# Nanobody mutations at a tyrosine-rich site on a PPC domain

A tyrosine on a β-strand, touched by all three CDR loops of the starting nanobody, marked the site studied here. Other tyrosines and several aliphatic side chains lay around it. The target was a PPC domain-containing protein from the Bacillus cereus group, possibly represented by just one domain.

Target sequence: MRGSLLGDDSLDVYKFTVAEPRNLHIAVQNENKIGMTWVLHHESDLQQYVAYGKEQGDSIIESYQAKPGTYYLYVYKYTNQNGTYQLSIN

Starting nanobody: QLQLVESGGGLVQAGGSMRLSCAASRNVGSMVMGWHRQAPGKQRELVAKILIEAEYYADSVKGRFTISRDNTKNTVYLQMNSLKVEDTAVYYCAAFSLMRRELYWGQGTQVTVSS

In silico complex, binder last:
Amino acid sequence: MRGSLLGDDSLDVYKFTVAEPRNLHIAVQNENKIGMTWVLHHESDLQQYVAYGKEQGDSIIESYQAKPGTYYLYVYKYTNQNGTYQLSIN
Amino acid sequence: QLQLVESGGGLVQAGGSMRLSCAASRNVGSMVMGWHRQAPGKQRELVAKILIEAEYYADSVKGRFTISRDNTKNTVYLQMNSLKVEDTAVYYCAAFSLMRRELYWGQGTQVTVSS
């Protein structure tokens, strides 16, 4: 799935549901080498992340042992540069 | 409801160091925390911000200032080294909630750098 982070608005939000416990593999491909990251929240505590992406070259990746429920994935750029990215949740 | 309280400002000689603290009233570990400053007659400007391990600095402070956080104390710090007269400003702590898309401000602390 493709996204973009443009202008001063620096945030895309994705919502998905996990039905059974599983290992999630979340990857963001940073197509324009901008300062960006992602943060994952579970619906049970929207003030504290459960996972965040770690840089490996142009990829921002983490695996997470997910309990069931609804998740919110925040893709955020912390610089003023614009860019696009590819998101995968497997 | 989030409250931010800055401390640690004051008078310091050029070339000196100072550490600002920002105590948050609740957990801010998932927020974008930052420091802004406003000098007399100027617009408020971003100095530094941090999200988890990702840090950003204005060019004017790179190499001299360091932002850090201690999530066990709900506190964010700005370590300011090699201070210049131009660093004189009111420094504000800011928190941006990704979930709520809301920006929260502290009341500010004065930093005065004398030559």

Every structure and binding outcome described here was computed, not measured. Residues are numbered sequentially along each chain, without an antibody numbering scheme. Each step mutated the parent sequence, meaning the best design up to that point, and mutations were carried forward only where stated.

## The strand surface and the loop at target residues 46–49

Step 1 combined Val32Phe in CDR1 with Leu98Tyr in CDR3. Val32 had rested on target Tyr76, and Leu98 on target Leu11, Val39, Tyr74 and Tyr76. The variant scored far below the parent sequence and could not be placed reliably on the target. The aromatic rings probably crowded the space around Tyr76, although either mutation could have been responsible.

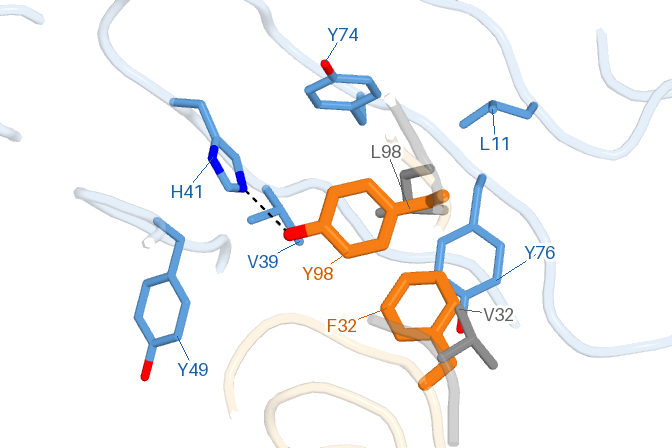
Leu98Tyr and Val32Phe (old side chains gray, new ones orange) with target Leu11, Val39, His41, Tyr49, Tyr74 and Tyr76 (blue). These views use one predicted model apiece and draw its polar contacts as dashes; the text counts only contacts that most of the models share.

Step 2, Met99Thr, replaced a CDR3 methionine that lay against target Leu46 and Tyr74. It was predicted to strengthen binding and entered the parent sequence. Threonine kept those contacts, reached target His41 and formed a hydrogen bond to the Leu46 backbone. Its short side chain, bearing both a methyl and a hydroxyl, likely suited a spot where nonpolar surface met exposed backbone.

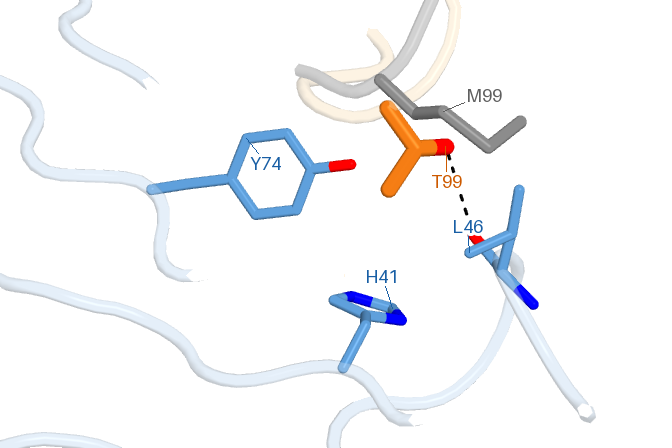
Met99Thr with target His41, Leu46 and Tyr74.

Asn27Ser, Ser30Asp and Phe96Val made up step 3. In CDR1, Asn27 had grazed target Gln48, and Ser30 had hydrogen-bonded to the backbone of target Gln47 and Tyr49. Phe96 in CDR3 had just reached target Tyr76. The set was predicted to destabilize the complex greatly, and no dependable binding arrangement emerged. An aspartate near backbone carbonyls may have been unfavorable, but its effect was not isolated.

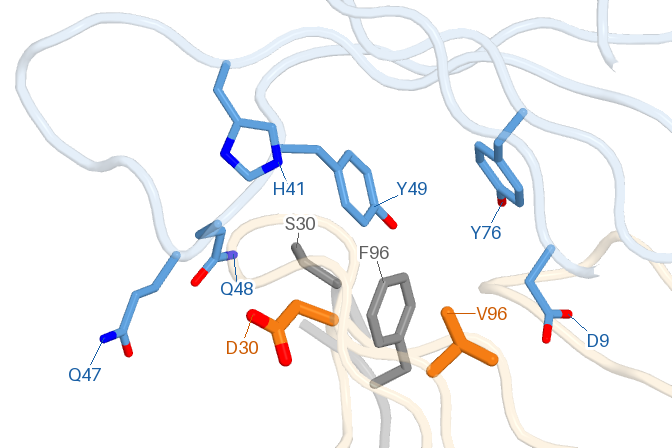
Ser30Asp and Phe96Val with target Asp9, His41, Gln47, Gln48, Tyr49 and Tyr76.

## Around target Tyr52, Leu11 and Tyr76

In step 4, Glu53Lys reversed the charge of a CDR2 residue that leaned on target Tyr52 and hydrogen-bonded to it. The variant scored below the parent sequence. Lysine only brushed the tyrosine, probably because it could not accept a hydrogen bond from the phenolic hydroxyl as a carboxylate can.

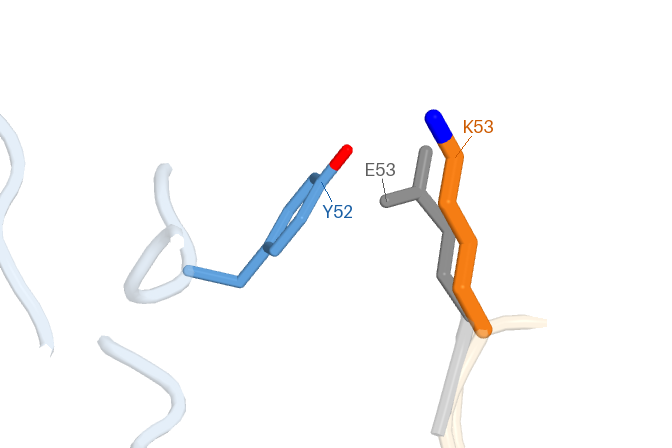
Glu53Lys beside target Tyr52.

Step 5 introduced Arg101Trp in CDR3, where arginine had lain along target Leu11. Predicted binding weakened sharply, and the nanobody's placement became uncertain. A bulky, rigid indole may have been unable to fit where the flexible arginine chain did.

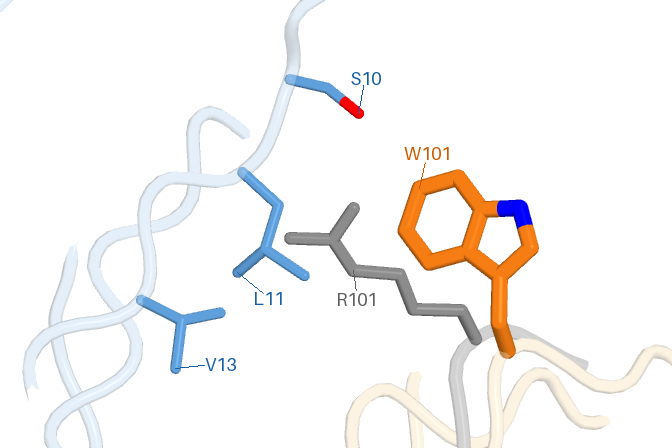
Arg101Trp with target Ser10, Leu11 and Val13.

Step 6 paired Arg26His with Leu98Phe. Arg26 in CDR1 had hydrogen-bonded to target Gln47, while Leu98 sat among target Leu11, Val39, Tyr74 and Tyr76. The pair was predicted to destabilize the complex. His26 made no lasting contact, and Phe98 lost Val39 while keeping the others. Binder Ser30 and Phe96 gained packing against target Gln48 and Leu11, respectively, but binder Glu53 lost its packing against Tyr52. Either the missing hydrogen bond or a poorer fit at position 98 could have explained the result.

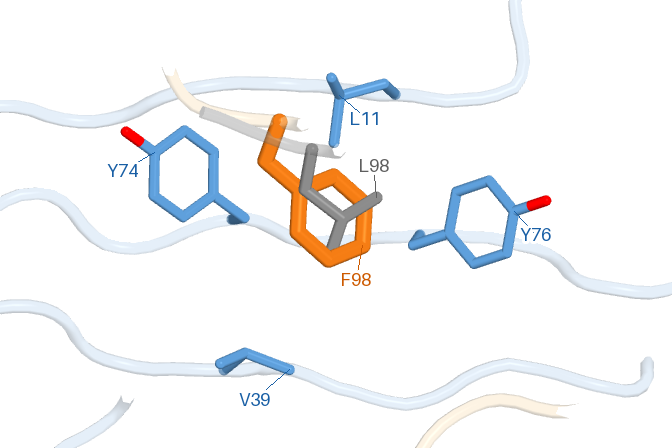
Leu98Phe among target Leu11, Val39, Tyr74 and Tyr76.

Val32Leu, in step 7, lengthened the CDR1 side chain that met target Tyr76. This variant scored far below the parent sequence, with no trustworthy model of the complex. Since leucine is also hydrophobic, the likely problem was shape: an extra carbon and the loss of β-branching in a tight space.

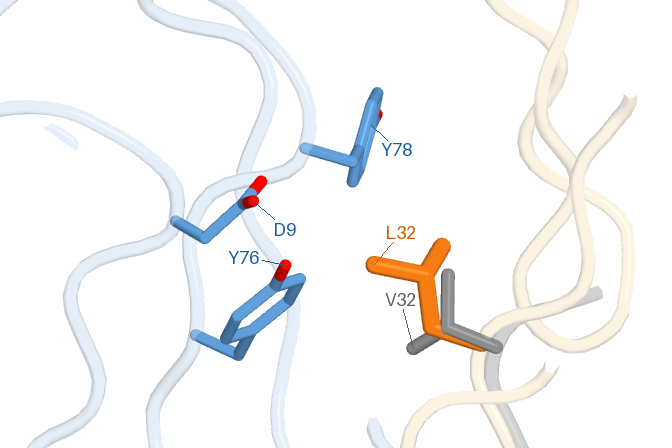
Val32Leu with target Asp9, Tyr76 and Tyr78.

Step 8 changed neighboring CDR3 residues through Arg100Lys and Arg101Phe. Arg100 had skimmed target Gln47, and Arg101 had rested on target Leu11. The mutations were predicted to weaken binding. Both new residues made the same contacts as the old ones, so the contacts did not explain the decline.

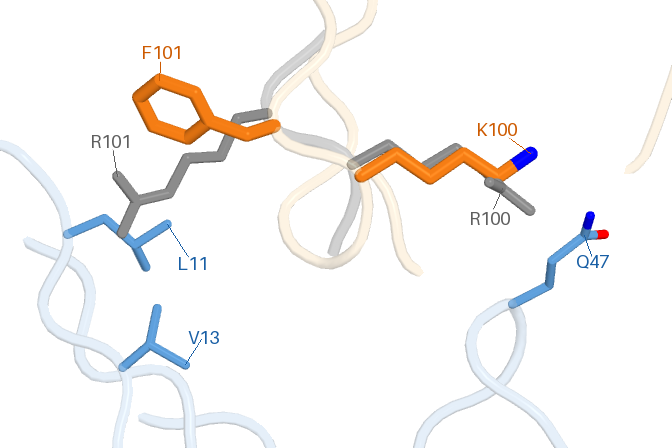
Arg101Phe and Arg100Lys with target Leu11, Val13 and Gln47.

## CDR1 and CDR2 along the target's loops

Step 9, Ser30Gln, extended the residue that hydrogen-bonded to the backbone of target Gln47 and Tyr49. A large destabilization of the complex was predicted. Glutamine lay against Gln48 and Tyr49 and kept the bond to Tyr49, but lost the one to Gln47. Binder Arg26 also lost its bond to Gln47, and binder Leu98 came away from target Val39 and Tyr74. The longer side chain seemingly displaced the nanobody, so that local packing came at a cost elsewhere.

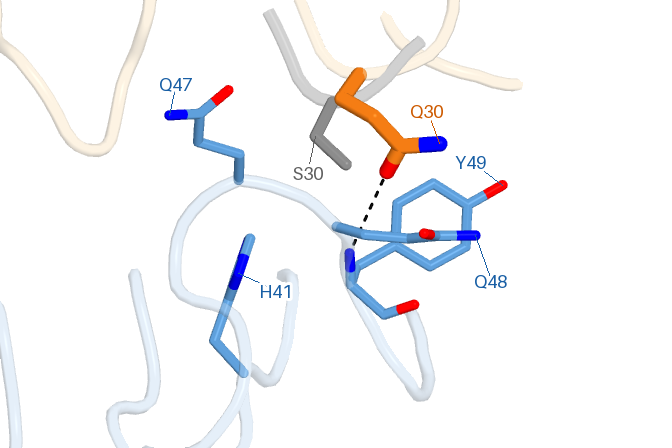
Ser30Gln with target His41, Gln47, Gln48 and Tyr49.

Step 10 brought together Val32Ile, Tyr56Arg and Phe96Gly. Val32 and, marginally, Phe96 had touched target Tyr76, while Tyr56 in CDR2 lay on target Tyr78 and Thr79. The combination scored far below the parent sequence and gave no reliable binding geometry. Crowding at position 32 or a loosened CDR3 were plausible causes, but the mutations could not be judged separately.

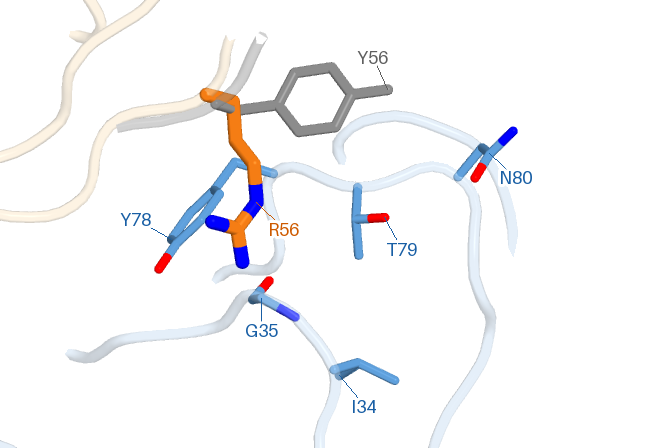
Tyr56Arg with target Ile34, Gly35, Tyr78, Thr79 and Asn80.

In step 11, Glu53Val removed the glutamate that packed against and hydrogen-bonded to target Tyr52. Binding was predicted to weaken. Valine hardly reached the ring, and the bond from binder Arg26 to target Gln47 also disappeared. As with lysine, the lack of a hydrogen-bond acceptor was the likely cause.

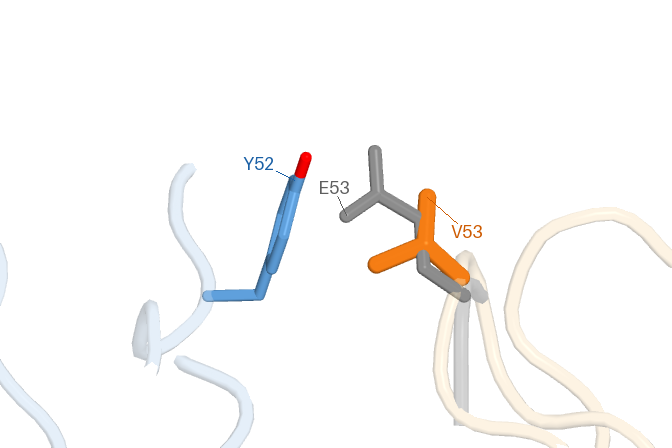
Glu53Val beside target Tyr52.

Step 12 consisted of Val28Thr and Glu55Ile. Val28 in CDR1 had no persistent contact with the target, and Glu55 in CDR2 only grazed target Tyr78. The variant scored above the parent sequence, and both mutations were carried forward. Thr28 stayed clear of the target and Ile55 remained at the fringe of Tyr78, leaving the gain unexplained by contacts.

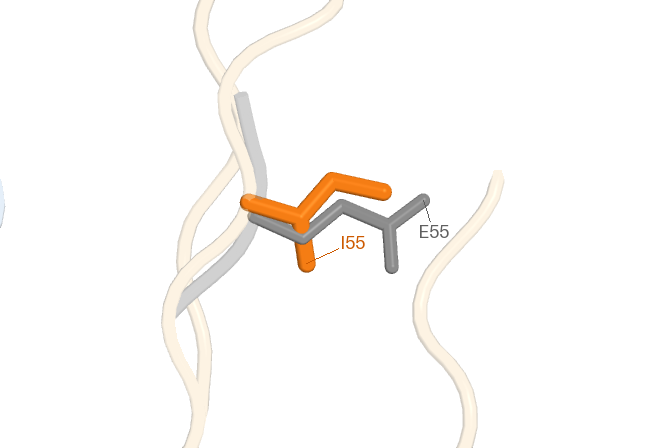
Glu55Ile, with no target residue near enough to be drawn.

Ser30Phe, Glu53Phe and Thr99Asn followed in step 13. Ser30 had bonded to the backbone of target Gln47 and Tyr49, and Glu53 to target Tyr52. Thr99 had bonded to the target Leu46 backbone while touching His41, Leu46 and Tyr74. The set was predicted to weaken binding severely, and no convincing complex was obtained. Each mutation enlarged a hydrogen-bonding residue, so crowding and lost polar contacts may both have contributed.

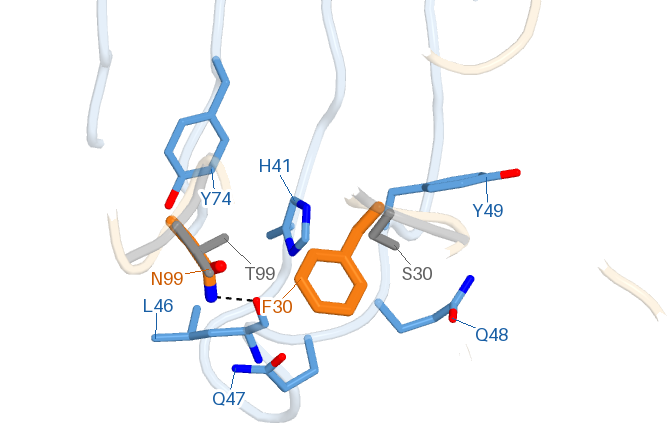
Ser30Phe and Thr99Asn with target His41, Leu46, Gln47, Gln48, Tyr49 and Tyr74.

## Around target Tyr49, Tyr76 and Tyr78

Step 14 joined Gly29Phe with Tyr56Phe. Gly29 in CDR1 had scarcely met target Tyr49, and Tyr56 had covered target Tyr78 and Thr79. The variant scored about level with the parent sequence and was not retained. Phe29 settled against target Gln48 and Tyr49, and Phe56 kept the tyrosine's contacts. Binder Ser30 gained packing and a hydrogen bond with target His41 but lost its bond to Gln47, while binder Leu51 and Ile52 left target Val39. These gains and losses may have cancelled.

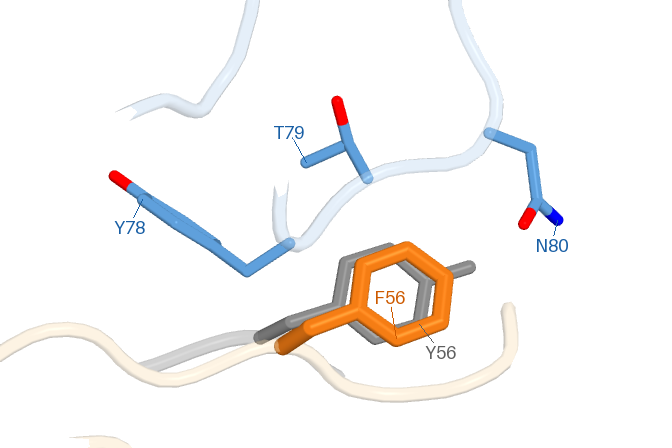
Tyr56Phe with target Tyr78, Thr79 and Asn80.

In step 15, Val32Tyr put a phenol ring where valine had met target Tyr76. The complex was predicted to be strongly destabilized, and the nanobody found no well-defined position. Every variant with a larger residue here had fared similarly, suggesting little spare room next to Tyr76.

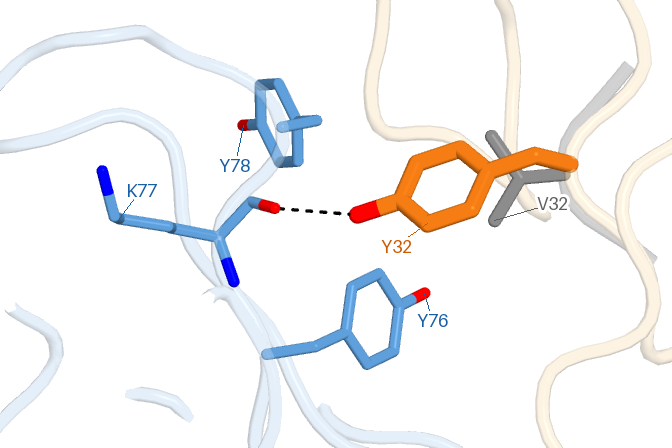
Val32Tyr with target Tyr76, Lys77 and Tyr78.

Step 16 combined Gly29Val, Tyr56Asp and Leu103Thr. Gly29 had lightly touched target Tyr49, Tyr56 had lain on target Tyr78 and Thr79, and Leu103 in CDR3 had no consistent target contact. Together they were predicted to stabilize the complex, and all three joined the parent sequence. Val29 packed against target Gln48 and Tyr49, Asp56 retained the tyrosine's partners, and Thr103 stayed off the interface. Binder Ser30 added a hydrogen bond to target His41 while keeping its backbone bonds. A closer CDR1 fit was a plausible reason, though no single mutation could be credited.

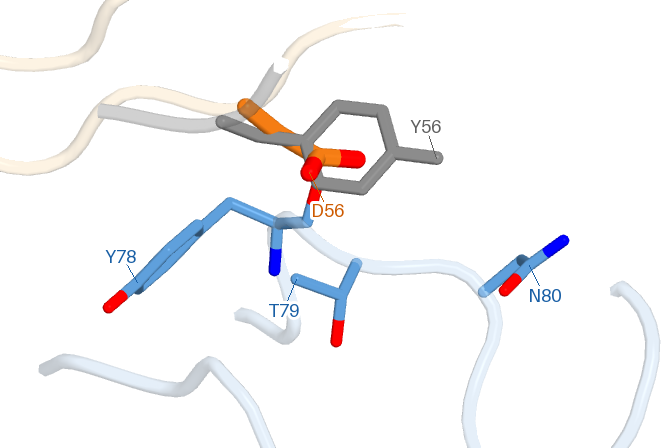
Tyr56Asp with target Tyr78, Thr79 and Asn80.

Ala54Asn, in step 17, enlarged a CDR2 residue resting on target Tyr78. Predicted binding was essentially unchanged, and the parent sequence kept alanine. Asparagine held on to Tyr78 and added packing and a hydrogen bond with target Thr37. The cost of stripping water from the amide may have offset the new bond.

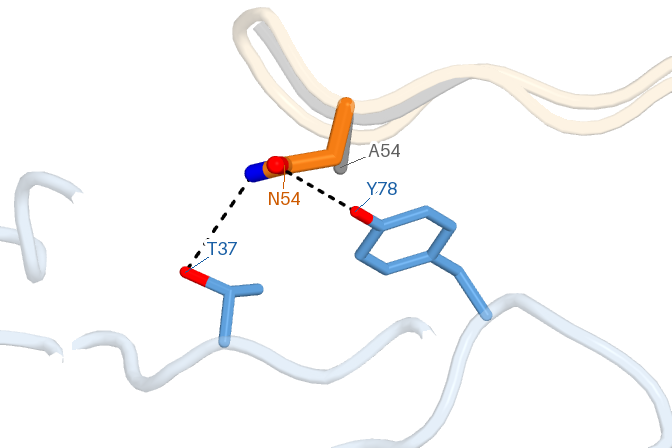
Ala54Asn with target Thr37 and Tyr78.

Step 18 introduced Leu51Trp, Ala54Trp and Leu98Arg. In CDR2, Leu51 had touched target Tyr76 and Ala54 target Tyr78, while Leu98 occupied the patch of target Leu11, Val39, Tyr74 and Tyr76. The variant scored far below the parent sequence, and its bound position could not be established. A charge on that hydrophobic patch, the bulk of the tryptophans, or both may have been responsible.

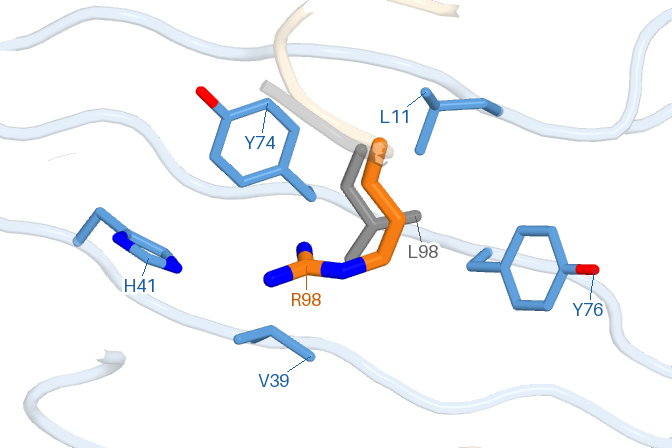
Leu98Arg, with the variant laid onto the earlier design's pose, among target Leu11, Val39, His41, Tyr74 and Tyr76.

Step 19 paired Val29Leu with Ala54Trp. Val29 had sat against target Gln48 and Tyr49, and Ala54 against target Tyr78. The pair was predicted to weaken binding. Leu29 kept only Gln48, whereas Trp54 spread across target Thr37, Tyr52 and Tyr78. Binder Ser30 and Lys49 lost their bonds to the backbone of target Gln47 and Tyr78, respectively, and binder Glu53 lost its packing against Tyr52. Added bulk at one or both positions probably pushed these existing partners apart.

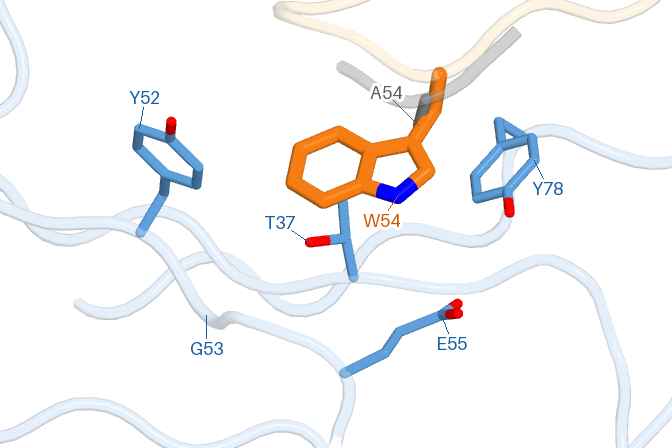
Ala54Trp with target Thr37, Tyr52, Gly53, Glu55 and Tyr78.

## The interface as a whole

The best design came from step 16 and carried Val28Thr, Gly29Val, Glu55Ile, Tyr56Asp, Met99Thr and Leu103Thr. It scored far above the starting nanobody, and its interface was predicted with confidence.

Final nanobody: QLQLVESGGGLVQAGGSMRLSCAASRNTVSMVMGWHRQAPGKQRELVAKILIEAIDYADSVKGRFTISRDNTKNTVYLQMNSLKVEDTAVYYCAAFSLTRRETYWGQGTQVTVSS

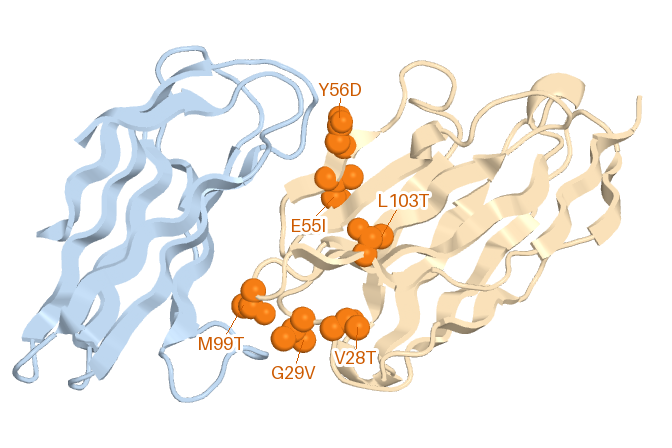
The final complex, with the target pale blue, the binder pale orange and side chains that differ from the start as orange spheres.

At the center of the site, the predictions favored aliphatic side chains of closely matched size: binder Val32 against target Tyr76, and binder Leu98 among target Leu11, Val39, Tyr74 and Tyr76. Binder Lys49, Leu51 and Ile52 extended this contact surface, although none was mutated on its own.

Around that center, they favored well-placed hydrogen-bonding groups. Small hydroxyl residues, binder Ser30 and Thr99, suited target His41 and the backbone of the loop from Leu46 to Tyr49. An acceptor, binder Glu53, suited target Tyr52, and a flexible arginine at binder position 101 suited target Leu11. At the edges, the best design had valine at position 29, while position 54 tolerated asparagine and position 56 did not need an aromatic ring.

The predictions argued against enlarging binder Val32 or Ser30, removing the acceptor at position 53, or placing tryptophan at position 101. Aromatic or charged residues at position 98 and tryptophan at position 54 also appeared only in poorer variants, though always alongside other mutations. Overall, the predictions favored adding contacts only where the existing packing and backbone hydrogen bonds stayed intact.